Reshaping a nanobody against a staphylococcal helix-turn-helix protein

How does a binder grip a helical surface where acidic and basic side chains lie close together, with nonpolar patches between them? A charge that attracts one neighbor may repel the next, and covering any polar group means displacing its water. That is the problem posed by our target, a helix-turn-helix domain containing protein from Staphylococcus.

The target sequence is: MIKNLADFTEEERQKAMERYYILEPYFKKLKSVRGVSESAKVPNRKLYNWISRYKNDGLVGLIDKTRKDRNRIKIEESTIKFVQNEYFSNRGISIASIHRKTKQWCNNNTLSEPSYYQVYNIIK

The starting binder, a nanobody, is: QLQLVESGGGLVQAGGSLRLSCTASGSAYAMGWFRQGPGKEREFVAYINIPIDRTYYADSVKGRFTISRDNAKNTLYLQMNSLKSEDTAVYYCAARLDTDGRWDVWGKGTRVTVSS

Structure prediction before any mutation:
């Protein structure tokens, strides 16, 4: 269920604004993701994650949830095990292939589908 | 290990001004001020993201408080103007060590009392 900005603390909202302003040069086409990564001291993988979340949910997507909320909503343990099994059982399989298979498996099991970067982070 | 030392707290009359300082022993990704009033939970006041040099304020202090940093002295400041009795609190300097980190480094705090 989508929440609005008023449902979060001032600290949570200000951290989301921080992420937006870190990304702003990318959105304005002034810097690449790598350029932002270097100037703002943020790893590339986090920037790609933030870009995806912003495209999906705007500023609300840039809010860090509490650790309890993030663990409860993010990824089921069974989904994590599925991703790991696919990676270790299939020599040379691409992350894109694992992501596609994991989405299908989650759909078949009435589970939330993970993003590409969620799958990447599980394997890494 | 990063250490933070606050100073500048004291007693001041309502409507007055006070400047807090926080000296850091090392590098941080973000530095900020939090406060805890009597019988209340600790609350966010203001912070600065150091790599992009951008400041953030709680709504309750916007227009009255200004956060700033002296890079050469590795010192964070909080200029507090138009002080109100509700600003009475222990003010804590805090630091985040990366973009995803929590505020894991804390000073011991400096007391600010605003009398009417």
């Amino acid at each position: 269920m989508i929440k609005n900005l008023a449902d979060f603390t001032e600290e949570e909202r200000q951290k989301a604004m921080e992420r937006y302003y870190i990304l702003e040069p990318y959105f304005k086409k002034l810097k690449s993701v790598r350029g932002v990564s270097e100037s703002a001291k943020v790893p590339n993988r986090k920037l790609y994650n933030w870009i995806s979340r912003y495209k999906n949910d705007g500023l609300v997507g840039l809010i860090d949830k509490t650790r309890k909320d993030r663990n409860r909503i993010k990824i089921e343990e069974s989904t994590i095990k599925f991703v790991q099994n696919e990676y270790f059982s299939n020599r040379g399989i691409s992350i894109a292939s694992i992501h596609r298979k994991t989405k299908q498996w989650c759909n078949n099991n009435t589970l939330s589908e993970p993003s590409y970067y969620q799958v990447y982070n599980i394997i890494k | 290990q990063l250490q933070l030392v606050e100073s500048g707290g004291g007693l001041v009359q309502a409507g007055g001004s006070l400047r807090l300082s926080c000296t850091a022993s090392g590098s941080a990704y973000a530095m900020g001020w939090f406060r805890q009033g009597p019988g209340k939970e600790r609350e966010f006041v203001a912070y600065i993201n150091i790599p992009i040099d951008r400041t953030y304020y709680a709504d309750s202090v916007k227009g009255r408080f200004t956060i700033s940093r002296d890079n050469a002295k590795n010192t964070l400041y909080l200029q507090m103007n138009s002080l109100k009795s509700e600003d009475t609190a222990v003010y804590y300097c805090a630091a985040r060590l990366d973009t995803d980190g929590r505020w894991d480094v804390w000073g011991k705090g400096t007391r600010v009392t605003v009398s009417s």

Residues are numbered sequentially along each chain, without an antibody numbering scheme. Nothing here comes from measurement: every structure and outcome is predicted. Each mutant is made from the best design so far, the incumbent, and compared with it.

The binder's Arg102 has no steady contact with the target. Where does Arg102Gln stand relative to the incumbent? Level with it, by prediction. Glutamine finds no lasting partner either, so the charge here seems to matter little. A tie leaves the incumbent in place.

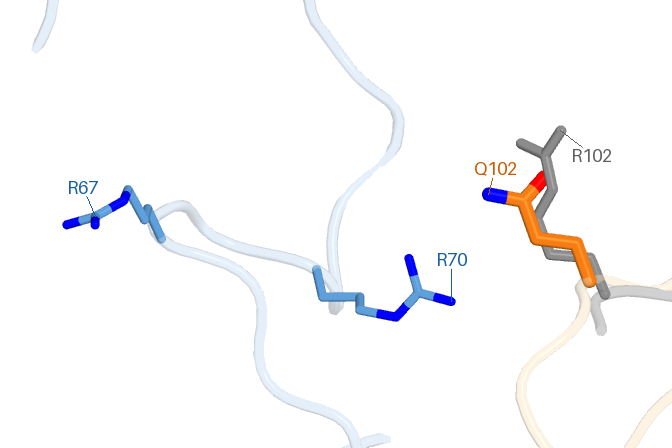
Arg102Gln, with the old side chain in gray, the new one in orange and the target's Arg67 and Arg70 in blue. Each close-up shows one of several predicted models, with close polar atoms joined by dashes; a bond that most other predictions lack is treated as absent in the text.

The binder's Tyr29 hydrogen-bonds to the backbone of target Ala40 and rests against Lys41. Might Tyr29Phe be expected to bind more poorly? Yes, poorer binding is expected. Phenylalanine touches target Val42 instead, and binder Asn49 loses its hydrogen bond to target Glu18. The missing hydroxyl probably helps position this edge of the interface.

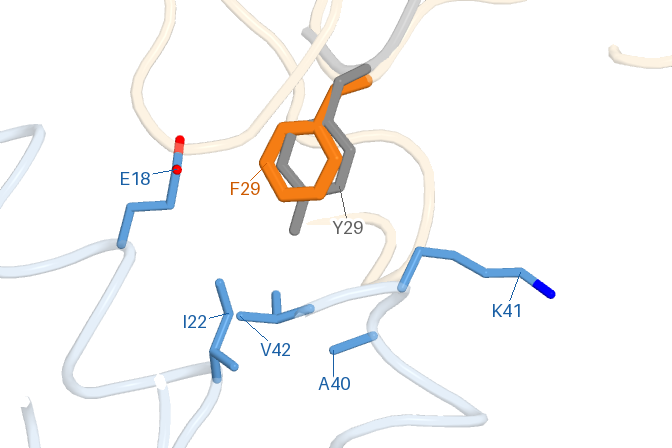
Tyr29Phe, shown with target residues including Ala40, Lys41 and Val42.

The binder's Tyr47 hydrogen-bonds to the backbone of target Gln14 and to Glu18, which it also lies against. Is Tyr47Asp tighter, looser or the same? About the same, as modelled. Aspartate touches and hydrogen-bonds to Gln14 but brings a like charge near Glu18. Elsewhere, binder Ala58 meets target Glu10 while other contacts lapse. Gains and losses may cancel, and tyrosine stays.

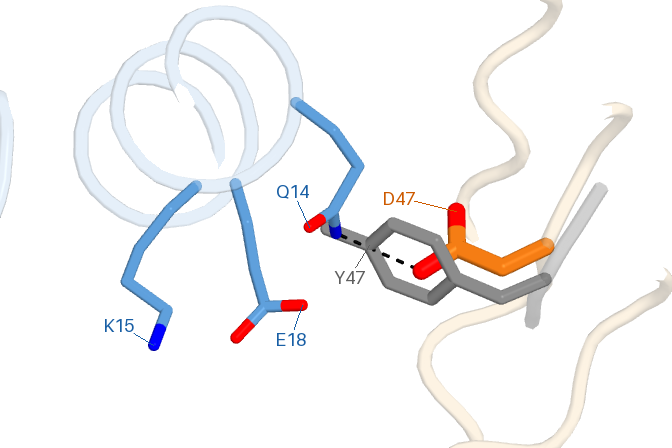
Tyr47Asp beside the target's Gln14, Lys15 and Glu18.

The binder's Asp100 forms salt bridges with target Arg19 and Lys46, and leans on the latter. Where does Asp100Ser place against the incumbent? Behind it in predicted binding. The mutant has no reliable placement on the target, presumably because a small neutral hydroxyl cannot replace a carboxylate held between two positive charges.

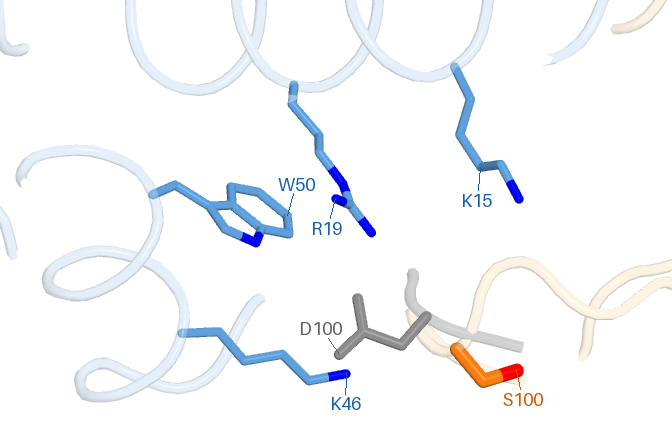
Asp100Ser with the target's Lys15, Arg19, Lys46 and Trp50.

The binder's Pro51 sits against target Ala40 and Lys41, where a helix gives way to a loop. Should we expect Pro51Asp to bind more poorly? Yes, far poorer binding is predicted, and no dependable arrangement emerges. Although a lysine is nearby, this spot may need proline's nonpolar ring or the backbone shape it imposes.

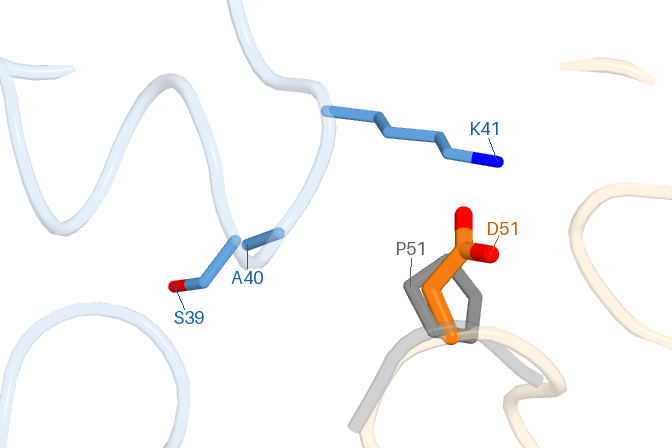
Pro51Asp next to the target's Ser39, Ala40 and Lys41.

Return to binder Tyr47 and its hydrogen bonds to target Gln14 and Glu18. What is the verdict on Tyr47Glu: tighter, looser or the same? Much looser, by prediction, with the complex left uncertain. Charge alone cannot explain this, since aspartate is tolerated. Perhaps glutamate's extra length pushes its carboxylate closer to Glu18.

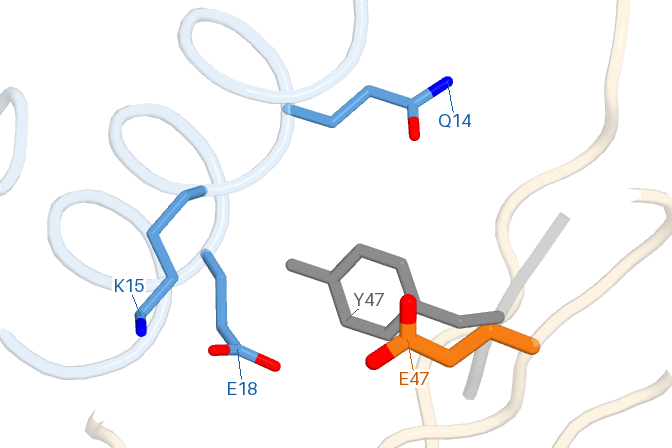
Tyr47Glu alongside the target's Gln14, Lys15 and Glu18.

The binder's Asn49 touches target Glu18 and hydrogen-bonds to it. How does Asn49Asp compare with the incumbent? It is computed to fall far behind, without a trustworthy bound structure. The swap preserves size but turns a hydrogen-bond donor into a negatively charged acceptor, which would probably repel Glu18.

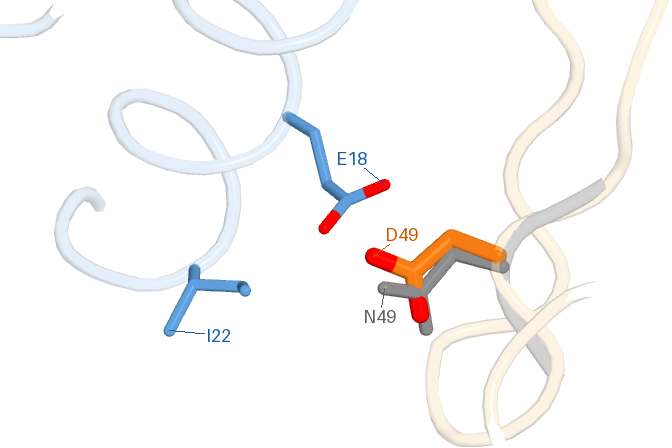
Asn49Asp laid onto the earlier design's pose, with target Glu18 and Ile22.

The same Asn49, facing target Glu18, can also be given a positive charge. Might Asn49Arg weaken binding? Yes, a large loss is expected, and the binder's position becomes unclear. Arginine could pair with glutamate in principle, but may be too long for this space. Taken together, the two swaps suggest a need for a compact, neutral donor.

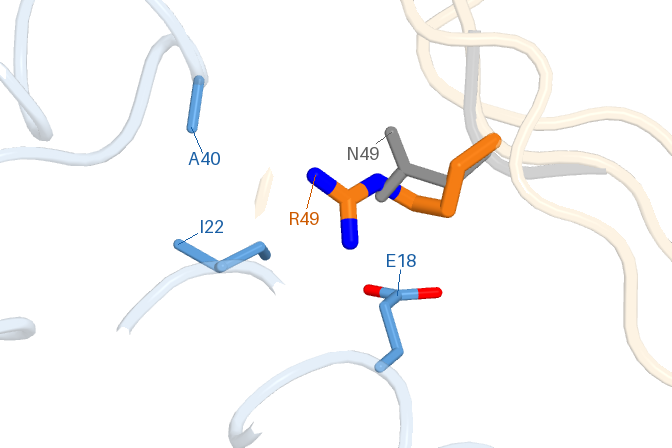
Asn49Arg laid onto the earlier design's pose, with target Glu18, Ile22 and Ala40.

The binder's Ile52 nestles among target Tyr21, Ile22 and Ala40. Does Ile52Asp come out tighter, looser or unchanged? Far looser in the prediction, which settles on no convincing complex. A carboxylate in this nonpolar patch would likely give up its water and receive little in return.

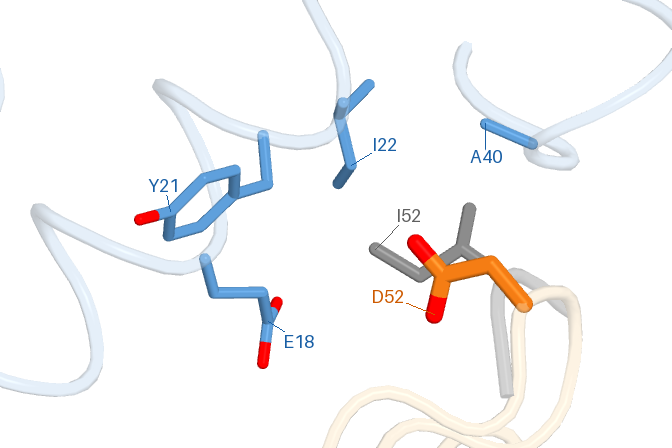
Ile52Asp laid onto the earlier design's pose, with target Glu18, Tyr21, Ile22 and Ala40.

Binder Tyr47 still reaches both Gln14 and Glu18 on the target. Where does Tyr47Lys stand? Behind the incumbent, as computed. Lysine keeps the hydrogen bond to the Gln14 backbone, lies against that residue and forms a salt bridge with Glu18. Nearby packing shifts, with binder Tyr56 replacing Ile52 against target Tyr21. The salt bridge may not repay that rearrangement and the cost of shielding a charge from water.

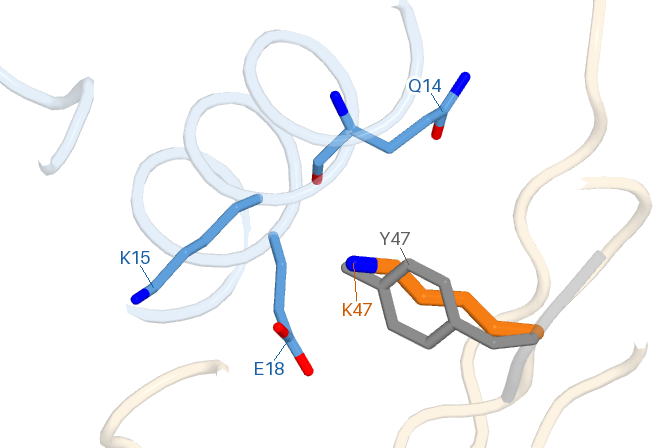
Tyr47Lys with the target's Gln14, Lys15 and Glu18.

The binder's Arg96 forms a salt bridge with target Glu18 but also sits near the positive Lys15. Would Arg96Glu be expected to bind more poorly? Yes, much more poorly, and the model cannot place it with confidence. Any attraction to Lys15 is apparently outweighed by turning a partner of Glu18 into a like charge.

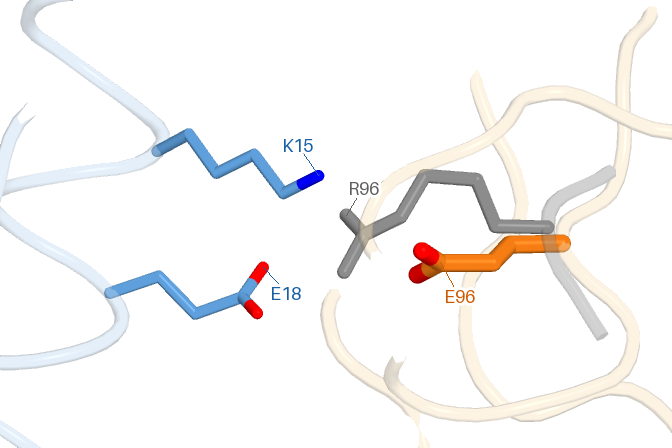
Arg96Glu laid onto the earlier design's pose, with target Lys15 and Glu18.

The binder's Arg54 lies against target Tyr21 and hydrogen-bonds to it. Tighter, looser or the same for Arg54Val? About the same, by prediction, so arginine remains. Valine makes no steady contact, and some contacts with target Glu10 and Glu11 also disappear. Arginine's hydrogen bond therefore seems to contribute little overall.

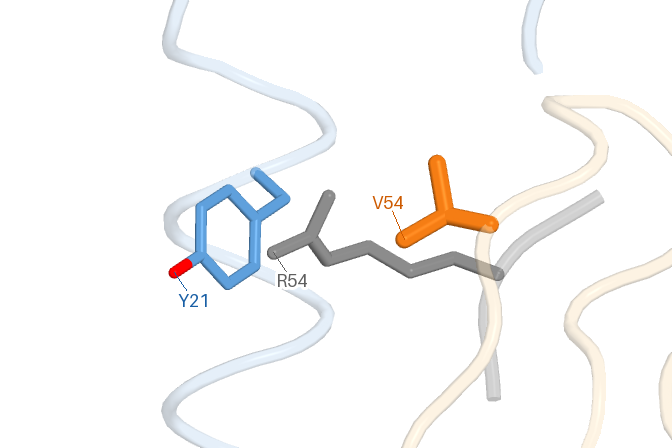
Arg54Val beside the target's Tyr21.

The binder's Trp103 donates a hydrogen bond to target Glu11. Where does Trp103Arg land relative to the incumbent? Far behind in predicted binding, with no well-defined complex. The contacts do not explain this, since arginine could also pair with Glu11.

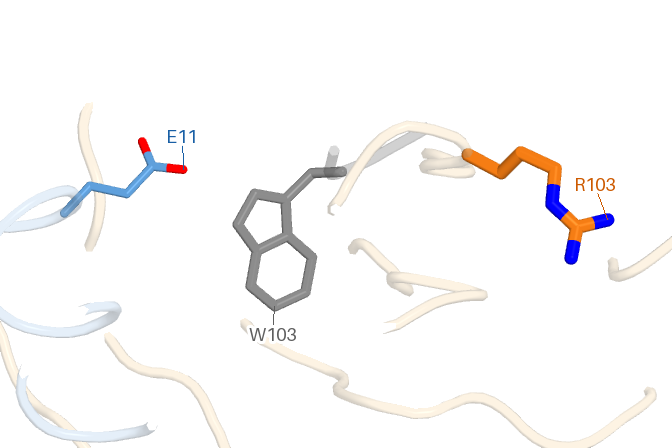
Trp103Arg laid onto the earlier design's pose, with target Glu11.

Consider binder Tyr47 again, hydrogen-bonded to target Gln14 and Glu18. Might Tyr47Ile bind more poorly? No; it is predicted to bind better, and it becomes the incumbent. Isoleucine simply rests against Gln14. Binder Arg42 gains a salt bridge with target Glu11 and binder Phe44 meets target Glu10, while the binder's Phe34, Tyr57 and Trp103 lose contacts. A compact nonpolar side chain may let the surfaces settle together better than tyrosine or the charged replacements do.

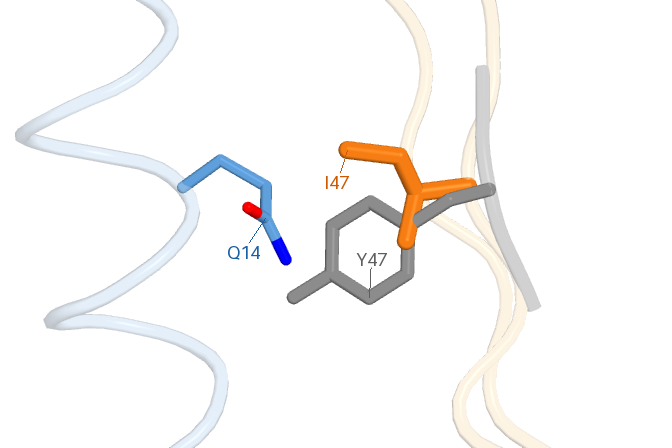
Tyr47Ile at target Gln14, with the old binder laid onto the new pose.

With Ile47 in place, the binder's Arg54 just leans on target Tyr21. What is your verdict on Arg54Trp: tighter, looser or the same? Tighter, as modelled, and this swap is carried forward too. Tryptophan spreads across target Met17, Glu18 and Tyr21, although binder Phe44 and Tyr56 give up some packing. Its broad ring probably helps by covering helix surface that neither arginine nor valine covers.

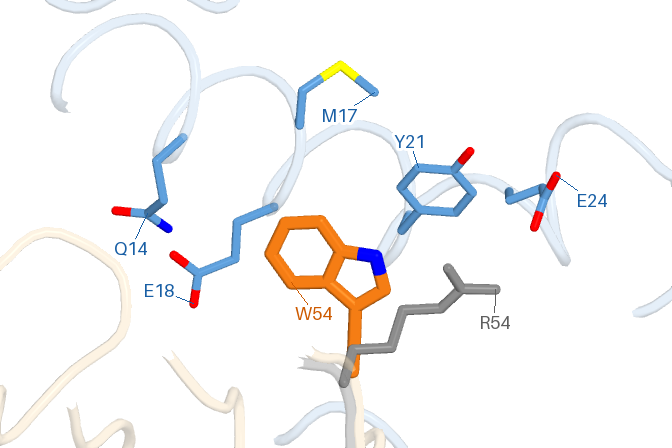
Arg54Trp with the target's Gln14, Met17, Glu18, Tyr21 and Glu24.

In this incumbent, binder Tyr29 still hydrogen-bonds to the backbone of target Ala40 and touches Lys41. Where does Tyr29Val stand? Behind, according to the prediction. Valine has no lasting target contact, and a backbone hydrogen bond gained between binder Gly101 and target Lys15 does not appear to compensate. As with phenylalanine, the likely loss is a hydroxyl held far enough out to reach Ala40.

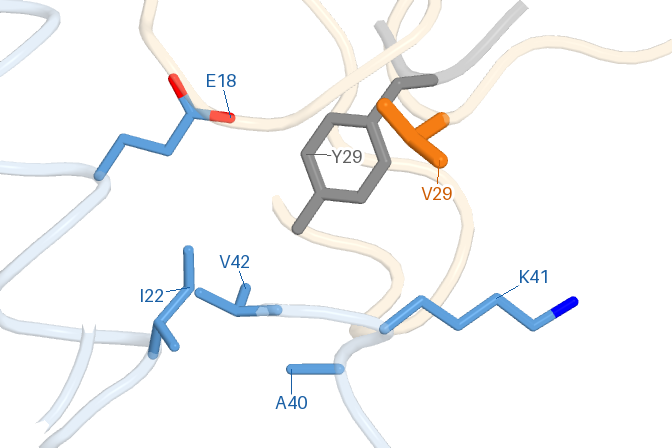
Tyr29Val, shown with target residues including Ala40, Lys41 and Val42.

The binder's Arg96 now presses against the like-charged target Lys15 while keeping its salt bridge to Glu18. Is poorer binding to be expected from Arg96Leu? Yes, far poorer binding is predicted, with no secure placement. Leucine adds no repulsion, so this result and that for glutamate both suggest that the salt bridge itself matters.

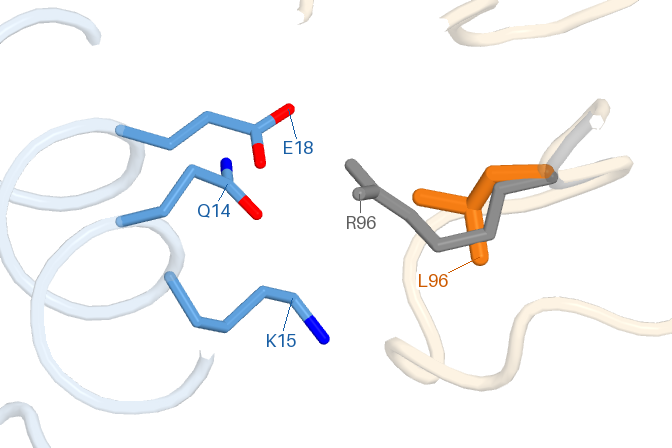
Arg96Leu laid onto the earlier design's pose, with target Gln14, Lys15 and Glu18.

The binder's Trp103 now only grazes target Glu11 and Gln14. Is Trp103Asp tighter, looser or the same? The same, or nearly so, by prediction, and tryptophan stays. Aspartate makes no steady contact, which suggests there is little to lose here. Arginine was tried in an earlier incumbent, so the contrast could reflect either the side chain or its surroundings.

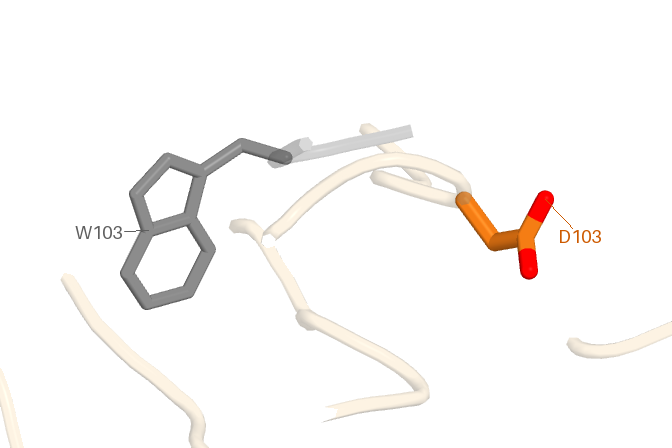
Trp103Asp, with the old binder laid onto the new pose and no target residue near enough to draw.

The best design overall is Tyr47Ile + Arg54Trp. It is predicted to bind far better than the starting nanobody, though confidence in its modelled interface is only moderate.

Its sequence is: QLQLVESGGGLVQAGGSLRLSCTASGSAYAMGWFRQGPGKEREFVAIINIPIDWTYYADSVKGRFTISRDNAKNTLYLQMNSLKSEDTAVYYCAARLDTDGRWDVWGKGTRVTVSS

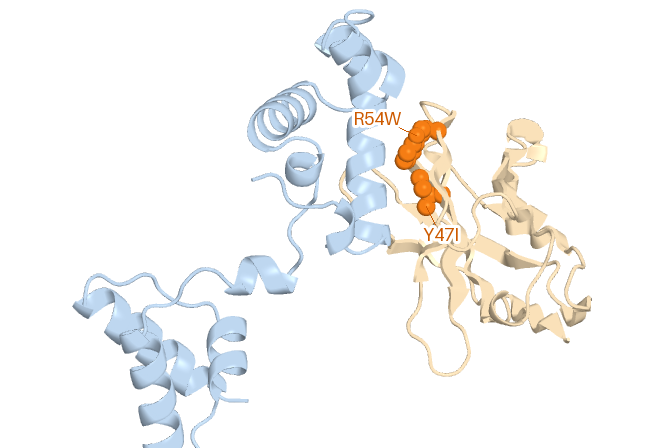
The whole final complex, with the target in pale blue, the binder in pale orange and the Tyr47Ile + Arg54Trp side chains as orange spheres.

What, then, does this target want from a binder? The predictions favor keeping a few well-placed polar partners. Target Glu18 is met by a compact neutral donor at binder position 49 and an arginine at 96. Target Arg19 and Lys46 share an aspartate at binder position 100, and the backbone of target Ala40 takes a hydrogen bond from a tyrosine at 29.

Around these, the predictions favor nonpolar side chains of suitable shape on the binder: isoleucine at 47 against target Gln14, proline at 51 against Ala40 and Lys41, isoleucine at 52 among Tyr21, Ile22 and Ala40, and tryptophan at 54 across Met17, Glu18 and Tyr21. They argue against acids at binder positions 49, 51, 52 and 96, leucine at 96 and arginine at 103. They also discourage adding a charge merely because its opposite is nearby: arginine at 49 and lysine at 47 both lower predicted binding despite the presence of target Glu18.